Q: How can a binder suit a site where charged side chains lie beside exposed aromatic ones? The target is a GIY-YIG domain-containing protein, and the binder an 83-residue minibinder.

Target: MNIWYVSIMANKSNSVLYIGCSNNIGERVKEHKFKVFPRSFRAKYNCDKLVYFEEHKSGAEASKRELQMKKWKREWKLNLIKEMNESGSDISMNWNLNFNKLRR

Starting binder: SEEEKVKSAYNKIKSASSVEEIEQILKDYFNSLEFPTFSSIDDVLDIIDELRILGENEKAKVALDYLKKNYPEFEEAIKEFLQ

Predicted complex (target, then binder):
């Protein structure tokens, strides 16, 4: 049984926010940092910081939450980020020491 | 992995020679997912962007039409892309 994640990625200044979901948050974060398609509209935003995440027990619940959050005002997204991540820094920087273990 | 699946689908569409082949590639791609999400649609929209940049506008149109026909529940993502 896979845990699903809803995440907010941000650019350096936190001026651009990207809502996504996946059952492998480490891989999704890596895709944003690596830019699989560097010329795509998403890649041009440079949302390579993980500033927020939450767990869900299914893809359906995560997708429903993803849609909900995409409709929020920017202010609400920022407030949610502050609750988990007061500094707005890249949460995944602390995770990189264990990144390869989690992939296995 | 999701990244590998997206790259594989892109490369197959790039090499495809028919509308039917592109449609089958996308069908297989979405069938390989545990659950399609807005992020899944965004991944295919990235492929469509790349095809347009390469000048493969006919293939990009086929892929976009496939999304509109088969995944109307994700209309908001598709509308944002078209703007």
């Amino acid at each position: 049984m896979n845990i699903w994640y809803v995440s907010i990625m941000a650019n350096k200044s936190n001026s651009v926010l990207y809502i996504g979901c996946s059952n492998n948050i480490g891989e999704r974060v890596k895709e944003h940092k690596f830019k699989v398609f560097p010329r795509s509209f998403r890649a041009k935003y440079n949302c390579d910081k993980l500033v927020y995440f939450e767990e869900h027990k299914s893809g359906a619940e995560a997708s429903k939450r993803e849609l909900q959050m995409k409709k929020w005002k920017r202010e609400w997204k920022l407030n949610l980020i502050k609750e988990m991540n007061e500094s707005g820094s890249d949460i995944s920087m602390n995770w990189n020491l264990n990144f390869n273990k989690l992939r296995r | 992995s999701e990244e590998e699946k997206v790259k594989s689908a892109y490369n197959k569409i790039k090499s495809a020679s028919s509308v039917e082949e592109i449609e089958q590639i996308l069908k297989d791609y979405f069938n390989s997912l545990e659950f399609p999400t807005f992020s899944s649609i965004d991944d295919v929209l990235d492929i469509i962007d790349e095809l347009r940049i390469l000048g493969e506008n006919e293939k990009a149109k086929v892929a976009l039409d496939y999304l509109k026909k088969n995944y109307p529940e994700f209309e908001e993502a598709i509308k944002e892309f078209l703007q």

A: It has to complement the charges while covering the nonpolar surface. Here, acids on its third helix face the target's Arg28, Arg39, Arg42 and Lys70, while its first helix lies against the target's Val36 and Phe37. All structures and binding outcomes here are computed, not measured.

Q: Does D43T/E50T make a better or a worse binder?

A: A worse one, by prediction. The binder's Asp43 forms salt bridges with target Arg28 and Arg42, and its Glu50 with target Arg39. The variant has no reliable pose, but neutral threonines cannot supply those charges.

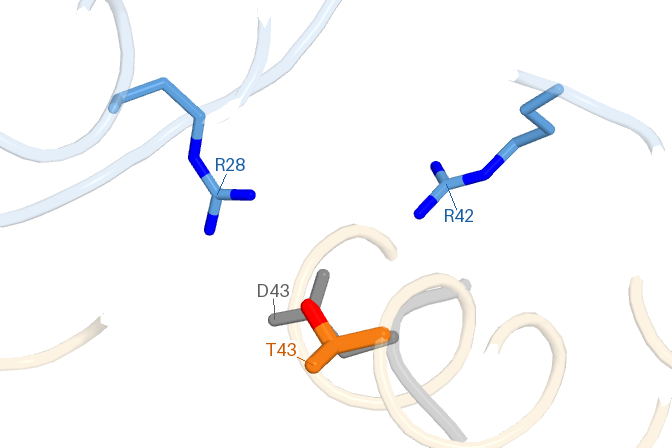
D43T near target Arg28 and Arg42, with the old side chain gray, the new one orange and target residues blue. Each close-up shows one of several predicted models, with close polar atoms joined by dashes; the text follows the consensus of the predictions, so the two can differ.

Q: What does D43Q/D49I do to complex formation?

A: It is predicted to disfavor it. Glutamine removes the binder's charge at 43, and isoleucine cannot reproduce Asp49's hydrogen bond to the backbone of target Phe41. With the pose uncertain, either could be responsible.

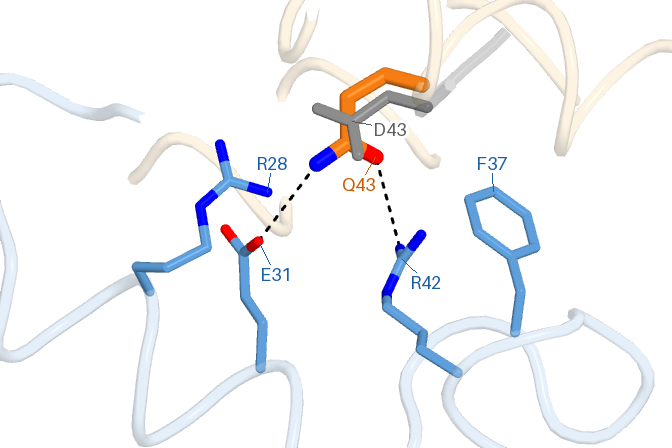
D43Q with target Arg28, Glu31, Phe37 and Arg42.

Q: Judge E34S/D42L: does binding drop?

A: Yes, predicted binding drops. Binder Glu34 hydrogen-bonds to target Asn2 and Asn23, and binder Asp42 to target Tyr18. Serine may be too short and leucine has no polar group, though the new contacts cannot be established.

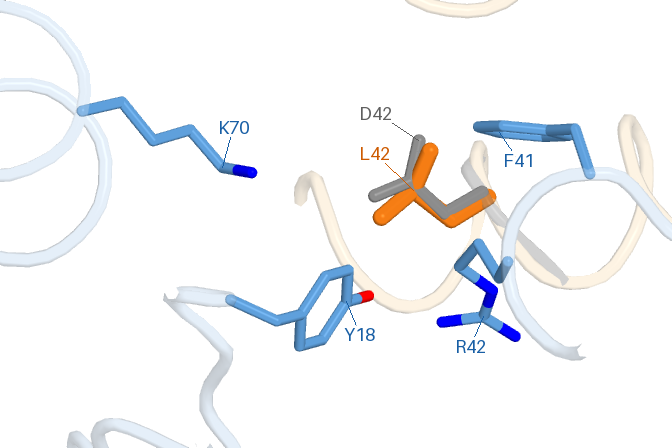
D42L laid onto the earlier design's pose, with target Tyr18, Phe41, Arg42 and Lys70.

Q: Does S1N/E2K weaken the binder?

A: Yes, it is modelled as weaker. The original residues only graze target Glu27 and Glu31, and the variant cannot be placed confidently, so the contacts leave this unexplained.

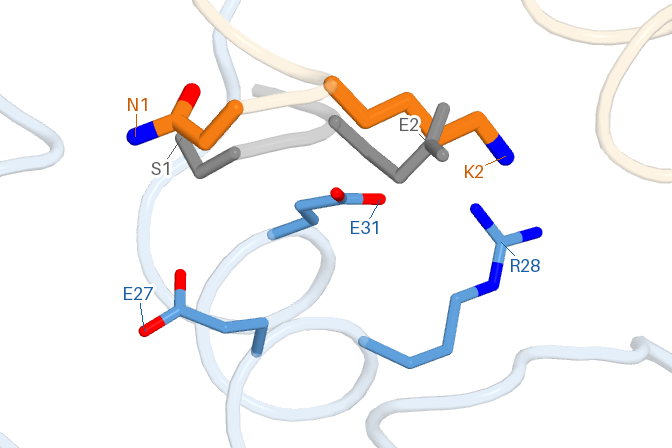
S1N/E2K with target Glu27, Arg28 and Glu31.

Q: Is the binder better or worse with E3I/L54Q?

A: Better, as computed, and it becomes the best design so far. Binder Glu3 sits near the like-charged target Glu27, whereas Ile3 keeps the contact with target Val36 and adds Glu31. Trading repulsion for packing plausibly helps. Binder position 54 only brushes target Arg39 either way, but neither mutation is tested alone.

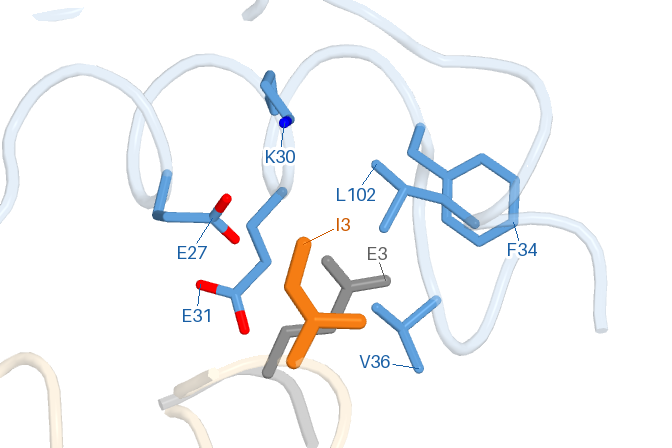
E3I with target Glu27, Lys30, Glu31 and Val36.

Q: On that background, how does D42H/D49A affect complex formation?

A: The complex is predicted to be less favorable. The binder's aspartates hydrogen-bond to target Tyr18 and the Phe41 backbone. No dependable pose emerges, but alanine cannot make its bond and histidine may fit poorly.

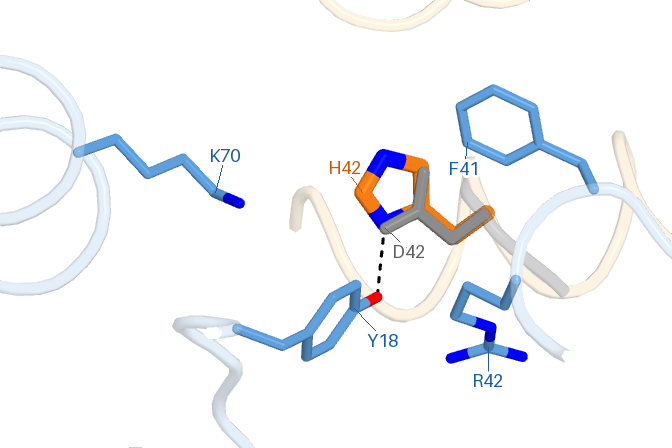
D42H with target Tyr18, Phe41, Arg42 and Lys70.

Q: Does binding fall with E2P/F35S?

A: Yes, it is expected to fall. In the best design so far, Glu2 pairs with target Arg28, and binder Phe35 rests against target Trp4, Gly59, Ala60 and Ser63. The variant's placement is uncertain, but it gives up both the charge and a ring suited to covering that patch.

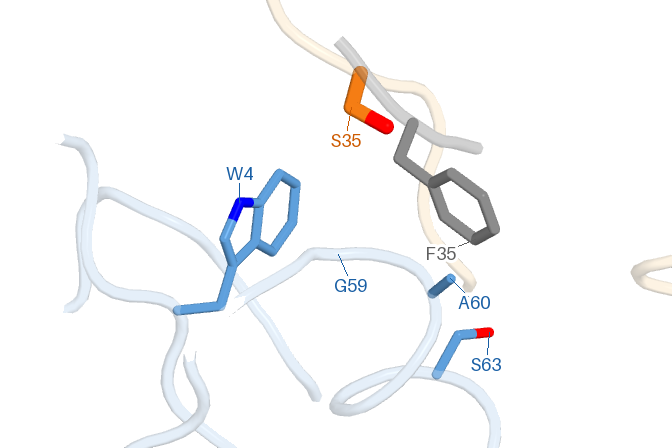
F35S with target Trp4, Gly59, Ala60 and Ser63.

Q: Is V6I/F38S a weaker binder?

A: No, it is predicted to be far stronger, and both mutations carry forward. Binder Ile6 meets target Phe37 as valine does. Ser38 retains the binder's backbone hydrogen bond to target Glu66 but sheds the ring's packing against Glu66, Leu67 and Lys70, while binder Phe74 now reaches that leucine. The smaller residue may let the surfaces settle together, although Ile6 could share the credit.

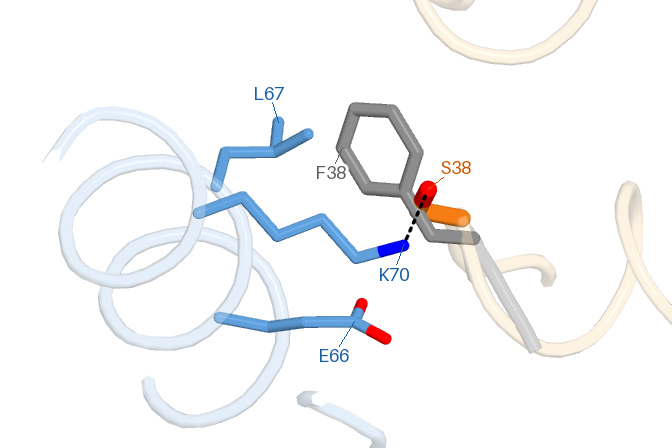
F38S with target Glu66, Leu67 and Lys70.

Q: Does I3Y/E34G improve or worsen this binder?

A: It worsens predicted binding. Binder Ile3 contacts target Lys30, Glu31, Val36 and Leu102, of which tyrosine keeps only Val36. Glycine gives up the hydrogen bonds to target Asn2 and Asn23 and the packing against Trp4. Both losses may count.

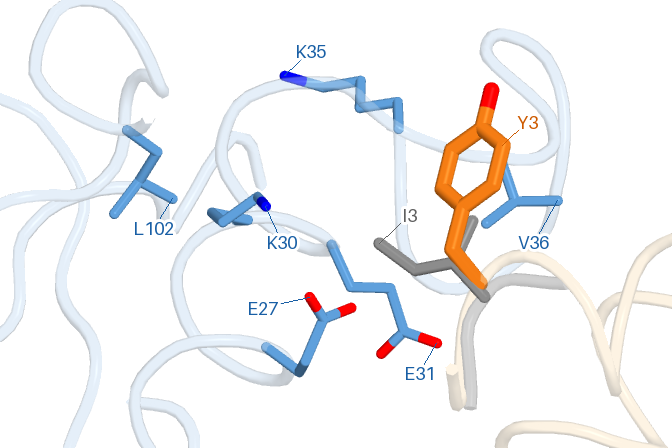
I3Y with target Lys30, Glu31, Val36 and Leu102.

Q: What is the forecast for complex formation with I3K/F35K?

A: It is predicted to be strongly disfavored. Binder Lys3 gains hydrogen bonds to target Glu31 and the Phe34 backbone but packs only against Val36, which binder Lys7 no longer touches. Binder Lys35 keeps target Trp4 and Gly59 but loses Ala60 and Ser63. Flexible, charged chains seem poor substitutes for nonpolar cover.

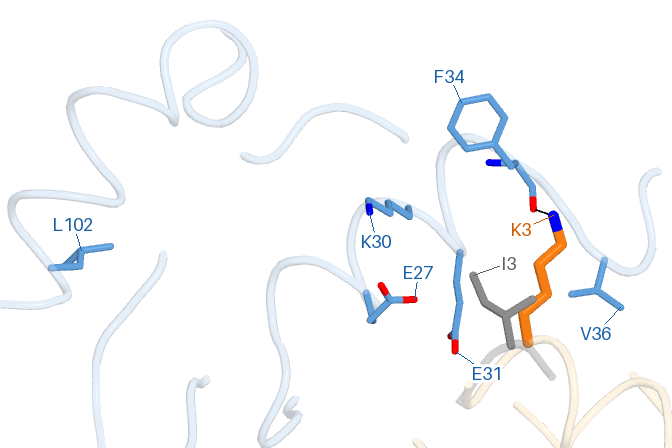
I3K with target Lys30, Glu31, Phe34 and Val36.

Q: Judge S38N/D43Y: does binding decline?

A: Yes, modelled binding declines. Binder Asn38 adds contact with target Leu67 and Lys70, while binder Tyr43 leans on target Glu31, losing the bridges to Arg28 and Arg42. Gains elsewhere, including a bridge from binder Glu50 to target Arg39, apparently do not compensate.

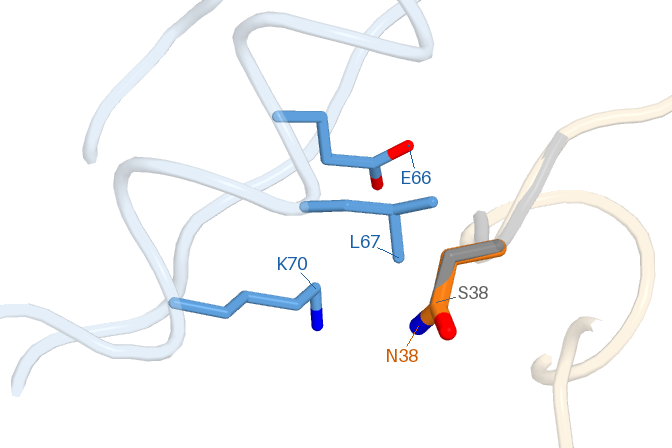
S38N with target Glu66, Leu67 and Lys70.

Q: Does I3Y/D42E make binding weaker?

A: Yes, weaker by prediction, though the contacts offer little explanation. Binder Glu42 keeps all of aspartate's partners. Binder Tyr3 loses target Lys30 but gains a backbone hydrogen bond to Glu31. The larger side chains may simply fit less comfortably.

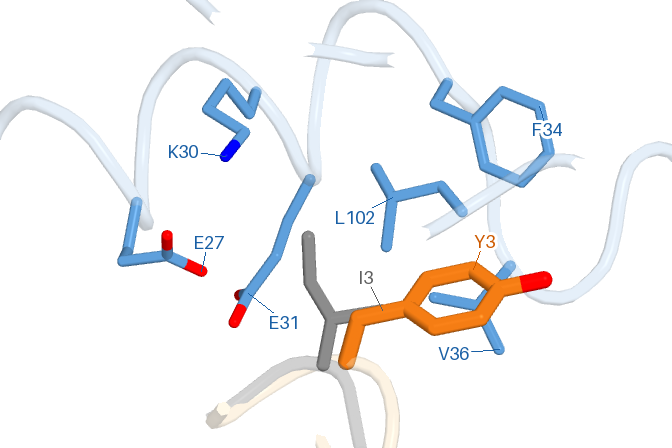
I3Y with target Lys30, Glu31, Val36 and Leu102.

Q: Would T37Y/E50Y give a better or a worse binder?

A: A far worse one, as computed. Binder Tyr37 keeps target Cys21 and exchanges Ser63 for Trp4, while binder Tyr50 touches target Pro38 as well as Phe37. Binder Glu34 loses its hydrogen bonds to target Asn2 and Asn23, suggesting that the added bulk shifts its loop.

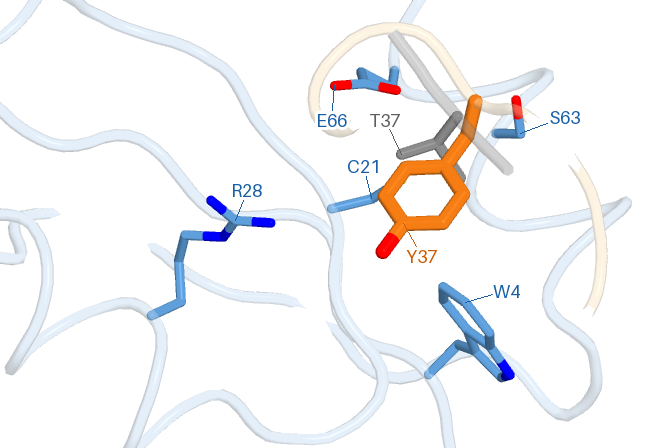
T37Y with target Trp4, Cys21 and Ser63.

Q: Predict the effect of E2M/E76D on complex formation.

A: It is predicted to be favored, making this the best design so far. Where binder Glu2 only skims target Glu27, Met2 lies against Glu27 and Arg28, plausibly because a neutral chain can cover their carbon-rich stems without repulsion. Binder Asp76 loses a marginal contact with target Lys71. The two contributions are not separated.

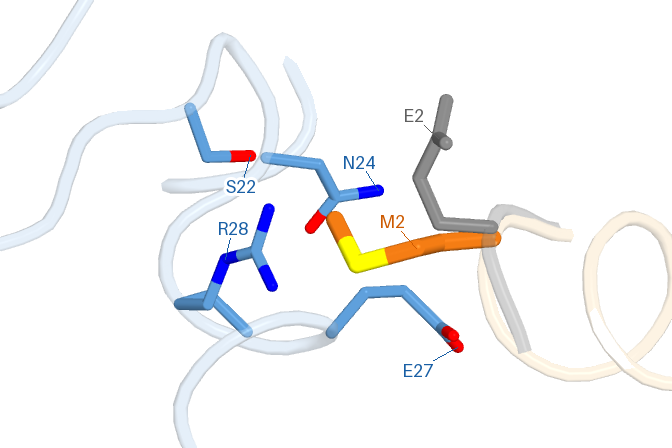
E2M with target Ser22, Asn24, Glu27 and Arg28.

Q: Does binding drop with I3M/D43T?

A: Yes, it is expected to drop. Binder Met3 keeps isoleucine's partners, but Thr43 hardly reaches target Arg28 and Arg42. The lost salt bridges are the likelier cause, consistent with the other replacements of Asp43.

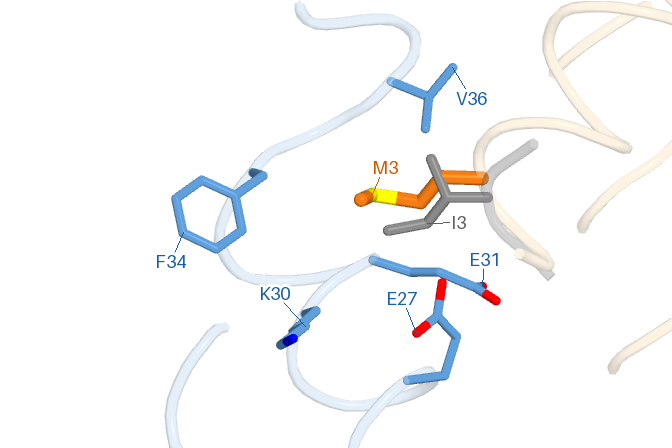
I3M with target Lys30, Glu31 and Val36.

Q: Does D42N/D49E yield a weaker binder?

A: Yes, it is modelled as weaker. Binder Asn42 still hydrogen-bonds to target Tyr18 but loses Arg42 and the Lys70 salt bridge. Binder Glu49 preserves the bond to target Phe41's backbone. Nearby, binder Ser38 and Asp46 lose hydrogen bonds to target Glu66 and Ser40 and find other contacts, so the missing charge or extra length may unsettle the helix.

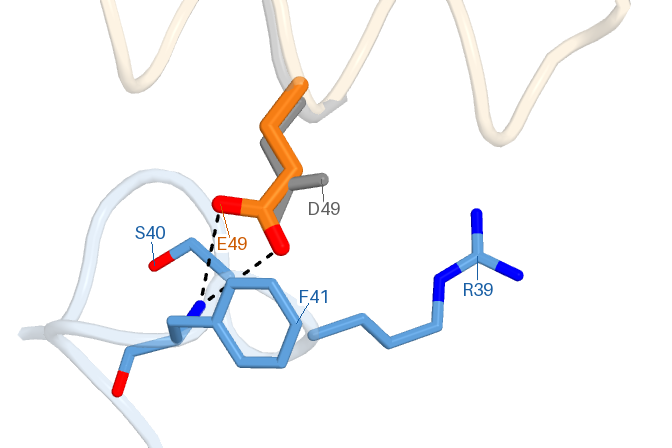
D49E with target Arg39, Ser40 and Phe41.

Q: Which design ranks best overall?

A: The one carrying E2M/E3I/V6I/F38S/L54Q/E76D. It is predicted to bind far better than the start, with a confidently modelled interface.

Its sequence: SMIEKIKSAYNKIKSASSVEEIEQILKDYFNSLEFPTSSSIDDVLDIIDELRIQGENEKAKVALDYLKKNYPEFEDAIKEFLQ

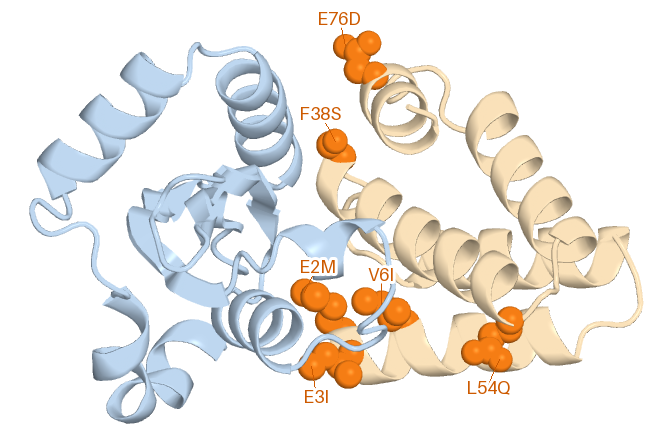
The final complex, with the target pale blue, the binder pale orange and side chains that differ from the start as orange spheres.

Q: What does this target want from a binder?

A: The predictions favor short acids along the binder's third helix: Asp42 for target Tyr18 and Lys70, Asp43 for target Arg28 and Arg42, and Asp49 for the backbone of target Phe41. Binder Asp46 also bridges to target Arg42, though it is never varied. In the binder's loop, they favor Glu34 for hydrogen bonding, aromatic Phe35 against target Trp4, and compact Thr37, followed by a small Ser38. On its first helix, nonpolar Met2, Ile3 and Ile6 cover the target's surface from Glu27 to Phe37.

They argue against neutralizing those acids, putting charge or an aromatic ring at binder position 3, removing the ring at 35, or adding bulk at 37, 38 and 50. Because every variant pairs two mutations, each preference for a single position remains an inference.